Target, the Ryr domain-containing protein from Catenuloplanes: MSVFPIGTVAAVCHAANRALQTAIGDPRPSADIPEPWERAATEASIRAVLAGATPEELHDAWCALKVDDGWRYGPRRDPVTRTHPCLVPYDDLPEAERRKDALFHAIVRVLAGP

Starting binder, a nanobody (VHH): QVQLVESGGGLVQAGDSLRLSCAASGRTGSNYSMGWFRQALGKEREFVAVINWKDGTTYYTDSVKGRFTISRDNAKNTVYLQMNSLKPEDTAVYYCARLPSGITNEARFLRAVAYWGQGTQVTVSS

The two are predicted to dock like this:
């Protein structure tokens, strides 16, 4: 399997997510250029996938980090109040969010996997 | 939509036992945690017990250890709280809760709750 630099894989994942957001009419799509913290988070997720993390485990880890950073569940994503609609158990995620996770895993396995 | 329905509350005497039940409706699966929280009149809601649905790991606040037992029935999608040796200090509204399973720090359980039940009153008279 070919191996691309982790930063290249992260850029592909970001672009693919943006394309999906546009296709499904997401009202708050990610920016064209990710913030440094977004890139760092994506690269950490790629490393976790390569270490064998399942979509459930990635989601659980993301929730733990958000809760530690003061976030809680809310029906709308709001950085001011630190609320996020995906701060729910993995089995309770909306199907659209699970599809984003599946896409992410597929890209990582092809571009960065063995 | 996840819906949580508590039952089993009531008025009892100090030293008595009660068993609370919480049936979850909606989606099934095992990658979540369920728990019980309580709120006494005039106080903040506090963590009582949490169980990780998949692996069965349990957590208890110190004041209930040895007296309360959280358990689950996967087939019924129901979580239970067996409350033994009840004290007047246990008087509160008890809320069933559902939260992500990756939360293992007890200080974070309350903030991590995604869904609450409506609550059931437990009153322990002296």
């Amino acid at each position: 399997m070919s191996v691309f630099p982790i930063g290249t894989v992260a850029a592909v994942c970001h672009a693919a997510n943006r394309a999906l957001q546009t296709a499904i009419g997401d009202p708050r799509p990610s920016a064209d250029i990710p913030e440094p913290w977004e890139r760092a988070a994506t690269e950490a997720s790629i490393r976790a996938v390569l270490a064998g993390a399942t979509p459930e485990e990635l989601h659980d880890a993301w929730c733990a980090l958000k809760v530690d950073d003061g976030w809680r569940y809310g029906p709308r994503r709001d950085p001011v109040t630190r609320t996020h609609p995906c701060l729910v158990p993995y089995d309770d995620l909306p199907e659209a969010e699970r599809r984003k996770d599946a896409l992410f895993h597929a890209i990582v396995r092809v571009l960065a996997g063995p | 939509q996840v819906q949580l329905v508590e039952s089993g509350g009531g008025l009892v005497q100090a030293g008595d036992s009660l068993r609370l039940s919480c049936a979850a409706s909606g989606r099934t699966g095992s990658n979540y945690s369920m728990g019980w929280f309580r709120q006494a009149l005039g106080k903040e809601r506090e963590f009582v017990a949490v169980i990780n649905w998949k692996d069965g790991t349990t957590y208890y606040t110190d004041s209930v250890k040895g007296r309360f037992t959280i358990s689950r029935d996967n087939a019924k999608n129901t979580v239970y709280l067996q409350m033994n040796s009840l004290k007047p200090e246990d008087t509160a509204v008890y809320y069933c809760a559902r939260l992500p399973s990756g939360i293992t720090n007890e200080a974070r359980f309350l903030r991590a709750v995604a869904y609450w039940g409506q609550g059931t009153q437990v009153t322990v008279s002296s």

Numbering runs sequentially along each chain, without an antibody scheme. The target site combines an acidic helical stretch from E56 to D68, loops containing W71 and V88, and a second acidic patch at D91 and D92. The binder's CDR1 sits near target D91, while CDR3 covers much of the rest. All structures and binding changes here come from computer modelling, not from experiment.

## Step 1: R98→Y

Binder R98, in CDR3, forms a salt bridge with target D92. With tyrosine there, computed binding goes down. No reliable pose emerges, and losing the charge pair is the likely cause.

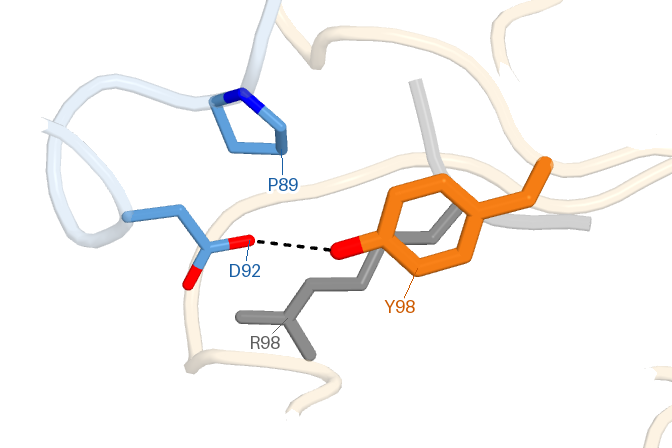
R98→Y near target P89 and D92, with the old side chain gray, the new one orange and target residues blue. Here and below, any dashes link polar atoms that lie close in one sampled model; some don't hold up in repeat predictions, and the text doesn't count them.

## Step 2: S30→K

In CDR1, S30 hydrogen-bonds to target D91 through its backbone. The lysine variant ranks higher and becomes the current lead. It keeps that bond and adds no contact, so any benefit may come from placing positive charge near an acidic surface.

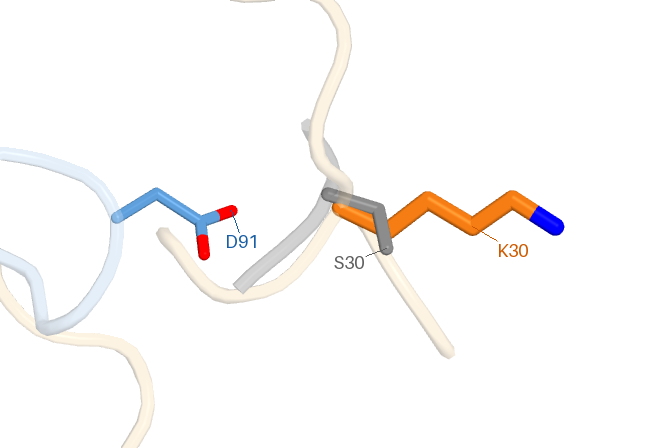
S30→K beside target D91.

## Step 3: R27→K and R98→T

Binder R27, in CDR1, bonds to the target's D91 backbone, rests against D92 and lies near the target's own R98. Binder R98 pairs with D92. The double mutant ranks far lower and cannot be placed with confidence. Losing the salt bridge again may contribute, though lysine could also matter.

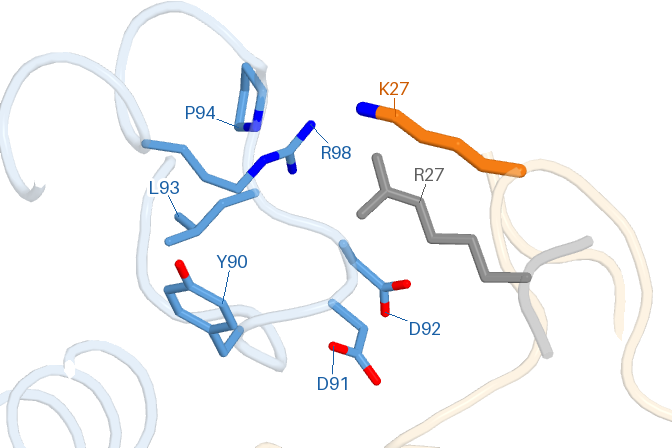
R27→K overlaid on the earlier pose, near target D91, D92 and R98.

## Step 4: G102→A

G102, in CDR3, only grazes target D60 and A64. Computed binding goes down sharply with alanine, and the pose becomes uncertain. Such faint contacts do not explain so large an effect.

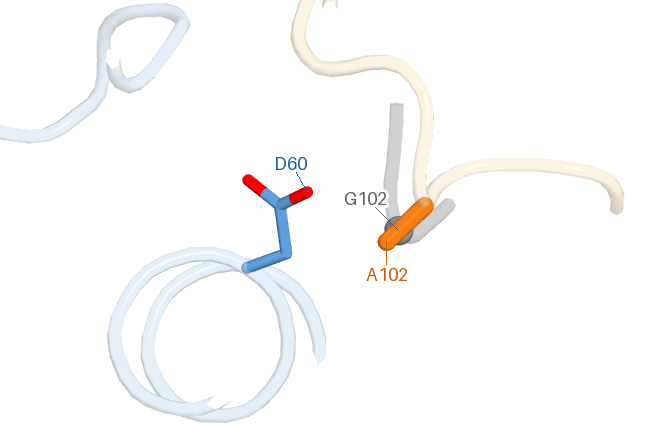
G102→A next to target D60.

## Step 5: G29→L and R111→K

G29 in CDR1 brushes target D91. R111 in CDR3 bonds to the target's V67 backbone and lies against V67, G70 and W71. This pair is computed to be very unfavorable, with no dependable pose. Lysine may not reproduce arginine's contacts, or leucine may distort CDR1.

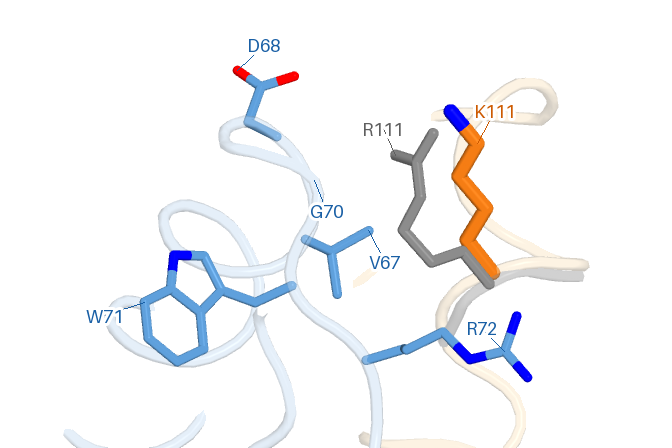
R111→K near target V67, G70 and W71.

## Step 6: N31→P and A114→S

N31 in CDR1 contacts target E56 and D91, making a backbone hydrogen bond to the latter. A114 in CDR3 touches target V88. The variant ranks much worse, and its placement is unresolved. Proline lacks a backbone NH and serine is polar for a valine partner, so either could be responsible.

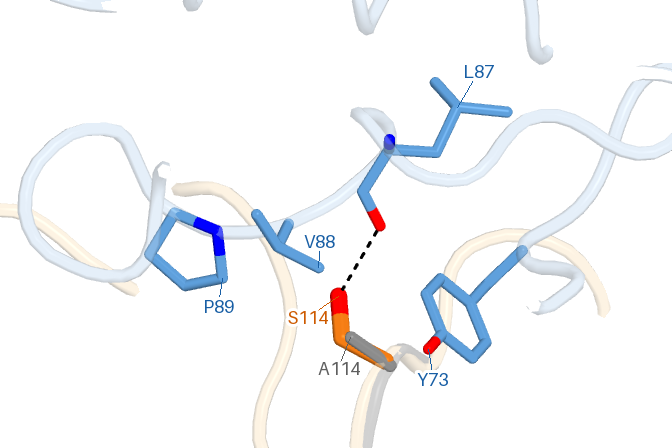
A114→S near target Y73 and V88.

## Step 7: N31→K, I103→R, A114→V and Y115→N

N31 meets target E56 and D91. In CDR3, I103 lies on target A64 and V67, A114 on V88, and Y115 on V88 and D92. The result is expected to be a much weaker binder. There is no trustworthy pose, but disrupted hydrophobic packing is plausible.

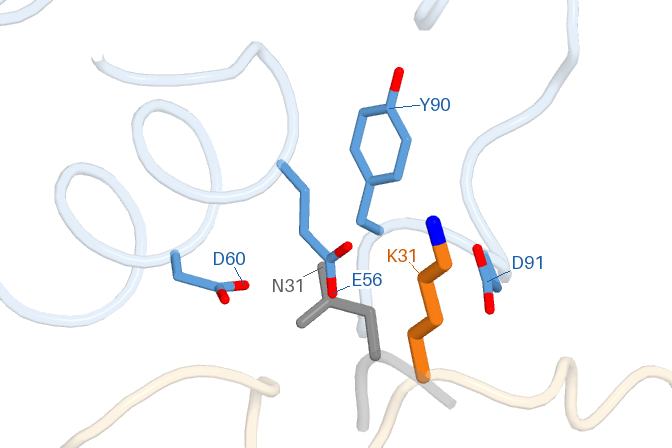
N31→K among target E56, Y90 and D91.

## Step 8: N31→I and G102→A

N31 again starts against target E56 and D91, with G102 skimming D60 and A64. Together the mutations rank far lower and yield no settled pose. G102→A does this alone, so little can be learned about isoleucine.

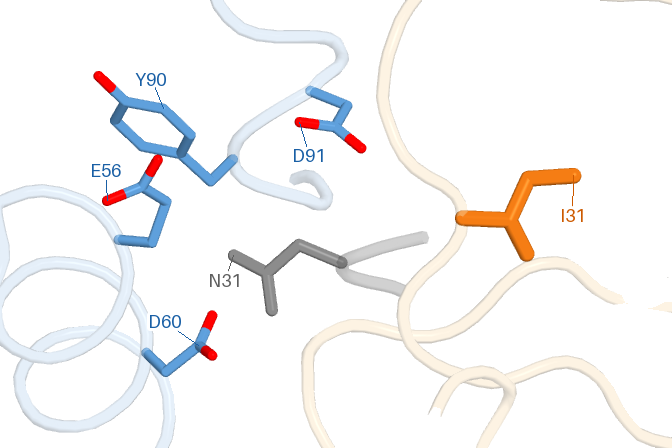
N31→I overlaid on the earlier pose, near target E56 and D91.

## Step 9: N31→R and G102→L

These mutations replace N31, with its contacts to target E56 and D91, and G102, which hardly reaches the target helix. Computed binding goes up, and the pair enters the current lead.

R31 keeps the backbone bond and E56 contact, adds a salt bridge with D91 and reaches target Y90. L102 lies against target E56, E57 and D60, bonding to D60 through its backbone. Its neighbors adjust: binder S101 trades its side-chain bond to D60 for one to E56 and a backbone bond to D60, I103 shifts from V67 to C63, and P100 leaves V88.

Better charge pairing and fuller coverage of the helix may both help, but their shares cannot be separated. Since leucine fits here, simple crowding is an unlikely explanation for the alanine result.

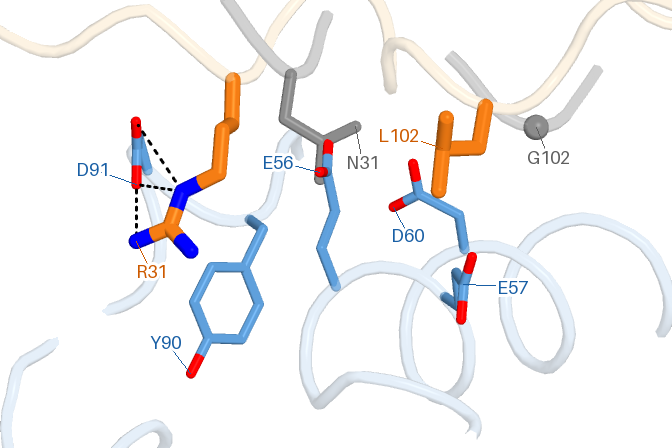
N31→R and G102→L against target E56, E57, D60, Y90 and D91.

## Step 10: Y32→N, R98→L, L102→W and Y115→W

Y32 in CDR1 rests on target P89, R98 pairs with D92, L102 covers E56, E57 and D60, and Y115 meets V88 and D92. The combination ranks far worse, without a credible pose. It removes the D92 salt bridge and reshapes three packing residues, so no single cause stands out.

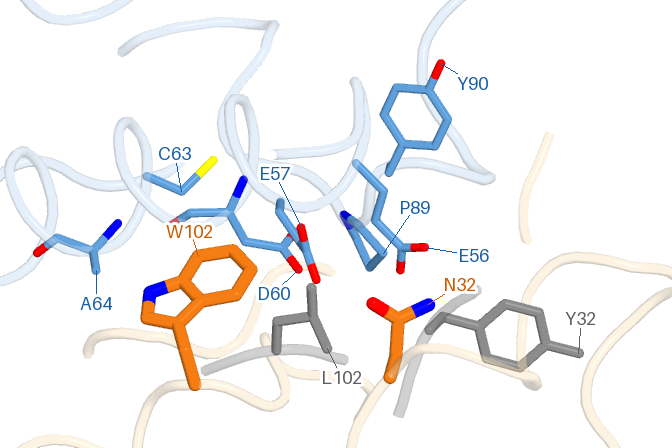
L102→W and Y32→N near target E56, E57, D60 and P89.

## Step 11: R27→M and P100→Y

R27 now leans on target D92, while P100 in CDR3 sits against C63 and P89. Computed binding goes down steeply, leaving the pose in doubt. Tyrosine may not suit the compact proline's place, though R27's lost charge could also count.

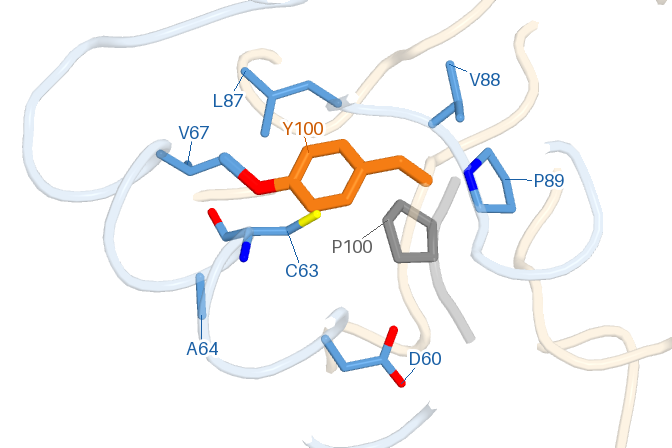
P100→Y near target C63 and P89.

## Step 12: S101→A

S101 hydrogen-bonds to target E56 and, through its backbone, to D60. The ranking is essentially unchanged, and the current lead stays. Alanine only brushes those residues, which suggests that serine's bonds add little net benefit.

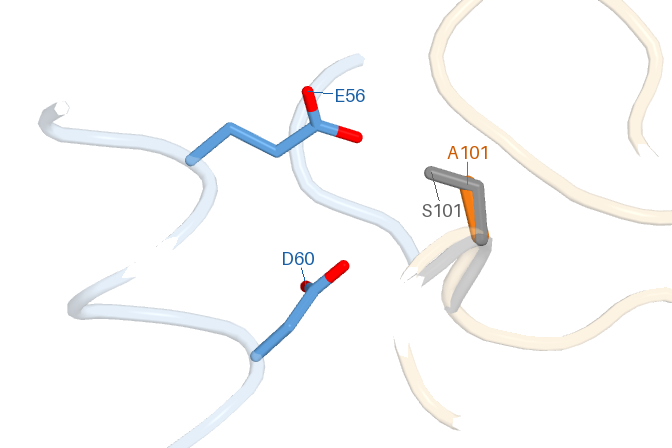
S101→A beside target E56 and D60.

## Step 13: R31→Q, P100→D, R111→S and A114→V

R31 pairs with target D91, P100 touches C63 and P89, R111 bonds to the V67 backbone near R72, and A114 meets V88. The set is computed to be strongly unfavorable, and no firm pose is found. Removing two positive charges and adding a negative one probably suits this acidic site poorly.

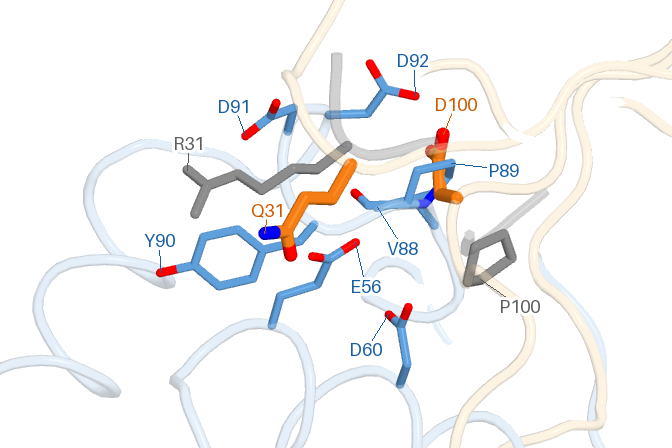
R31→Q and P100→D overlaid on the earlier pose, near target D60, P89 and D91.

## Step 14: L99→Y, S101→R, R108→D and Y115→G

All four lie in CDR3. L99 grazes target P89, S101 bonds to E56 and D60, R108 contacts A64 and V67 and forms a salt bridge with D68, and Y115 covers V88 and D92. This variant ranks much lower and has no clear placement. Repulsion from D68 and the loss of tyrosine's packing are both candidates.

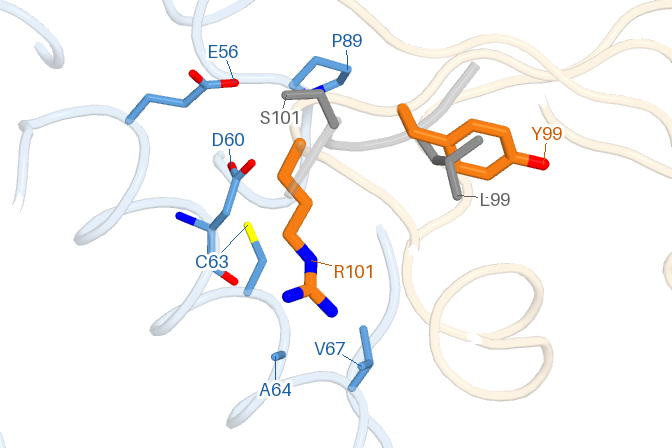
S101→R and L99→Y overlaid on the earlier pose, near target E56, D60 and P89.

## Step 15: T28→H, N52→R, D55→T and S101→A

T28 in CDR1 and N52 and D55 in CDR2 make no lasting target contact, whereas S101 bonds to target E56 and D60. The variant is expected to be a stronger binder and becomes the current lead. A101 keeps the backbone bond to D60, and the other three still do not engage the target. S101→A was neutral alone, so the gain may involve the more positive net charge, but the contacts do not account for it.

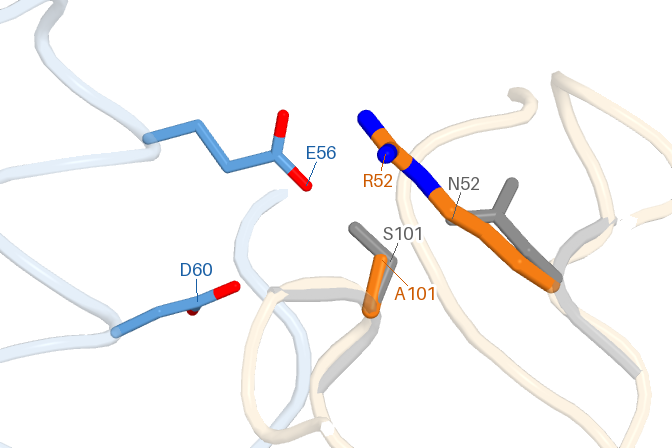
S101→A and N52→R, with target E56 and D60.

## Step 16: P100→S

P100 now nestles against target D60, C63 and P89. Serine is computed to be highly unfavorable and gives no convincing pose. The proline ring probably supplies both close packing and a constraint on the shape of CDR3.

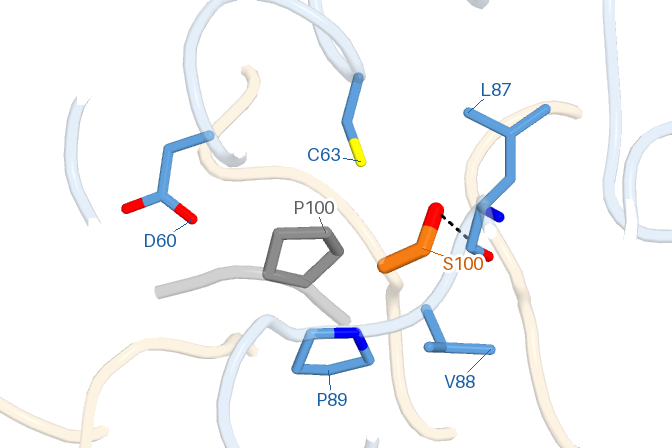
P100→S among target D60, C63 and P89.

## Step 17: R31→G

R31 contacts target E56, Y90 and D91, with a salt bridge and a backbone bond to D91. With glycine the design ranks lower. Only the backbone bond remains, which suggests that the arginine side chain itself contributes to predicted binding.

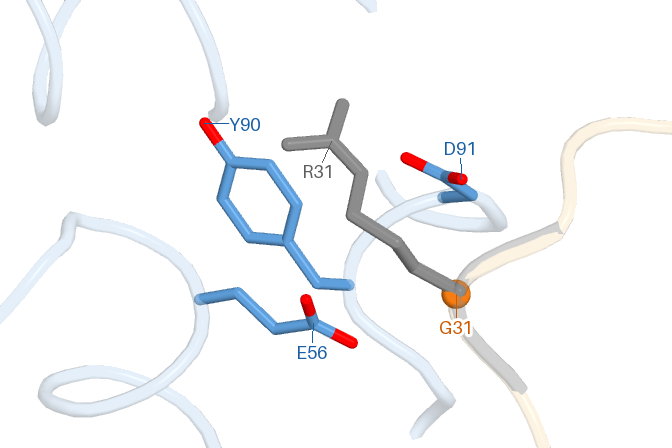
R31→G near target E56, Y90 and D91.

## Step 18: G29→F, R31→E, L102→V and I103→Y

G29 lightly touches target D91, R31 pairs with it, L102 covers E56, E57 and D60, and I103 meets C63 and A64. Computed binding goes down heavily, and the pose is undetermined. Glutamate would probably repel D91, though the three changes in size may also matter.

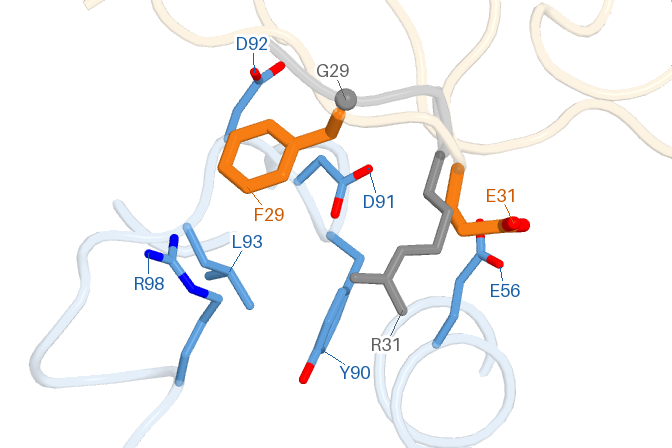
R31→E and G29→F overlaid on the earlier pose, near target E56, D91 and D92.

## The resulting design

The best design is the one from step 15: QVQLVESGGGLVQAGDSLRLSCAASGRHGKRYSMGWFRQALGKEREFVAVIRWKTGTTYYTDSVKGRFTISRDNAKNTVYLQMNSLKPEDTAVYYCARLPALITNEARFLRAVAYWGQGTQVTVSS

It carries T28→H, S30→K, N31→R, N52→R, D55→T, S101→A and G102→L. It ranks far higher than the start, and its predicted interface is moderately confident.

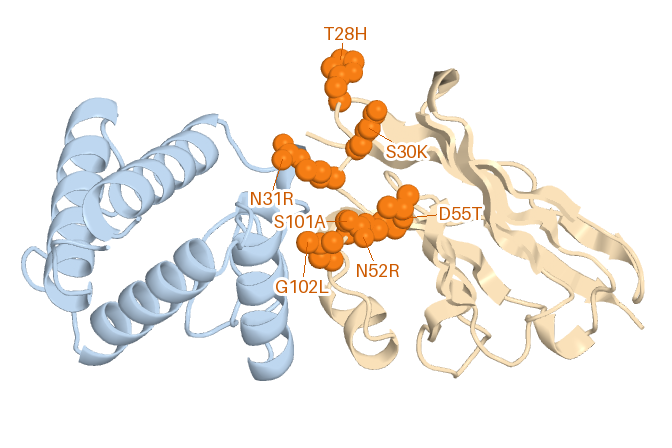
The final complex, with the target pale blue, the binder pale orange and side chains that differ from the start as orange spheres.

## What this target wants

The predictions favor positive side chains facing the target's aspartates: binder R31 at D91, R98 at D92 and R108 at D68, with K30 nearby. Single mutations support positions 30, 31 and 98, while the case for R108 is less direct.

Between these charges, they favor proline at 100 and nonpolar packing, with L102 and I103 on the target helix, Y32 on P89, and A114 and Y115 on V88. Apart from proline, these were never changed singly. Backbone bonds from binder 30 and 31 to D91, and from 101 and 102 to D60, complete the interface, and position 101 needs no hydroxyl.

The predictions argue against replacing P100, removing the arginines at 31 or 98, or putting alanine at 102. Acidic residues at the interface also look risky, although they were tried only alongside other mutations.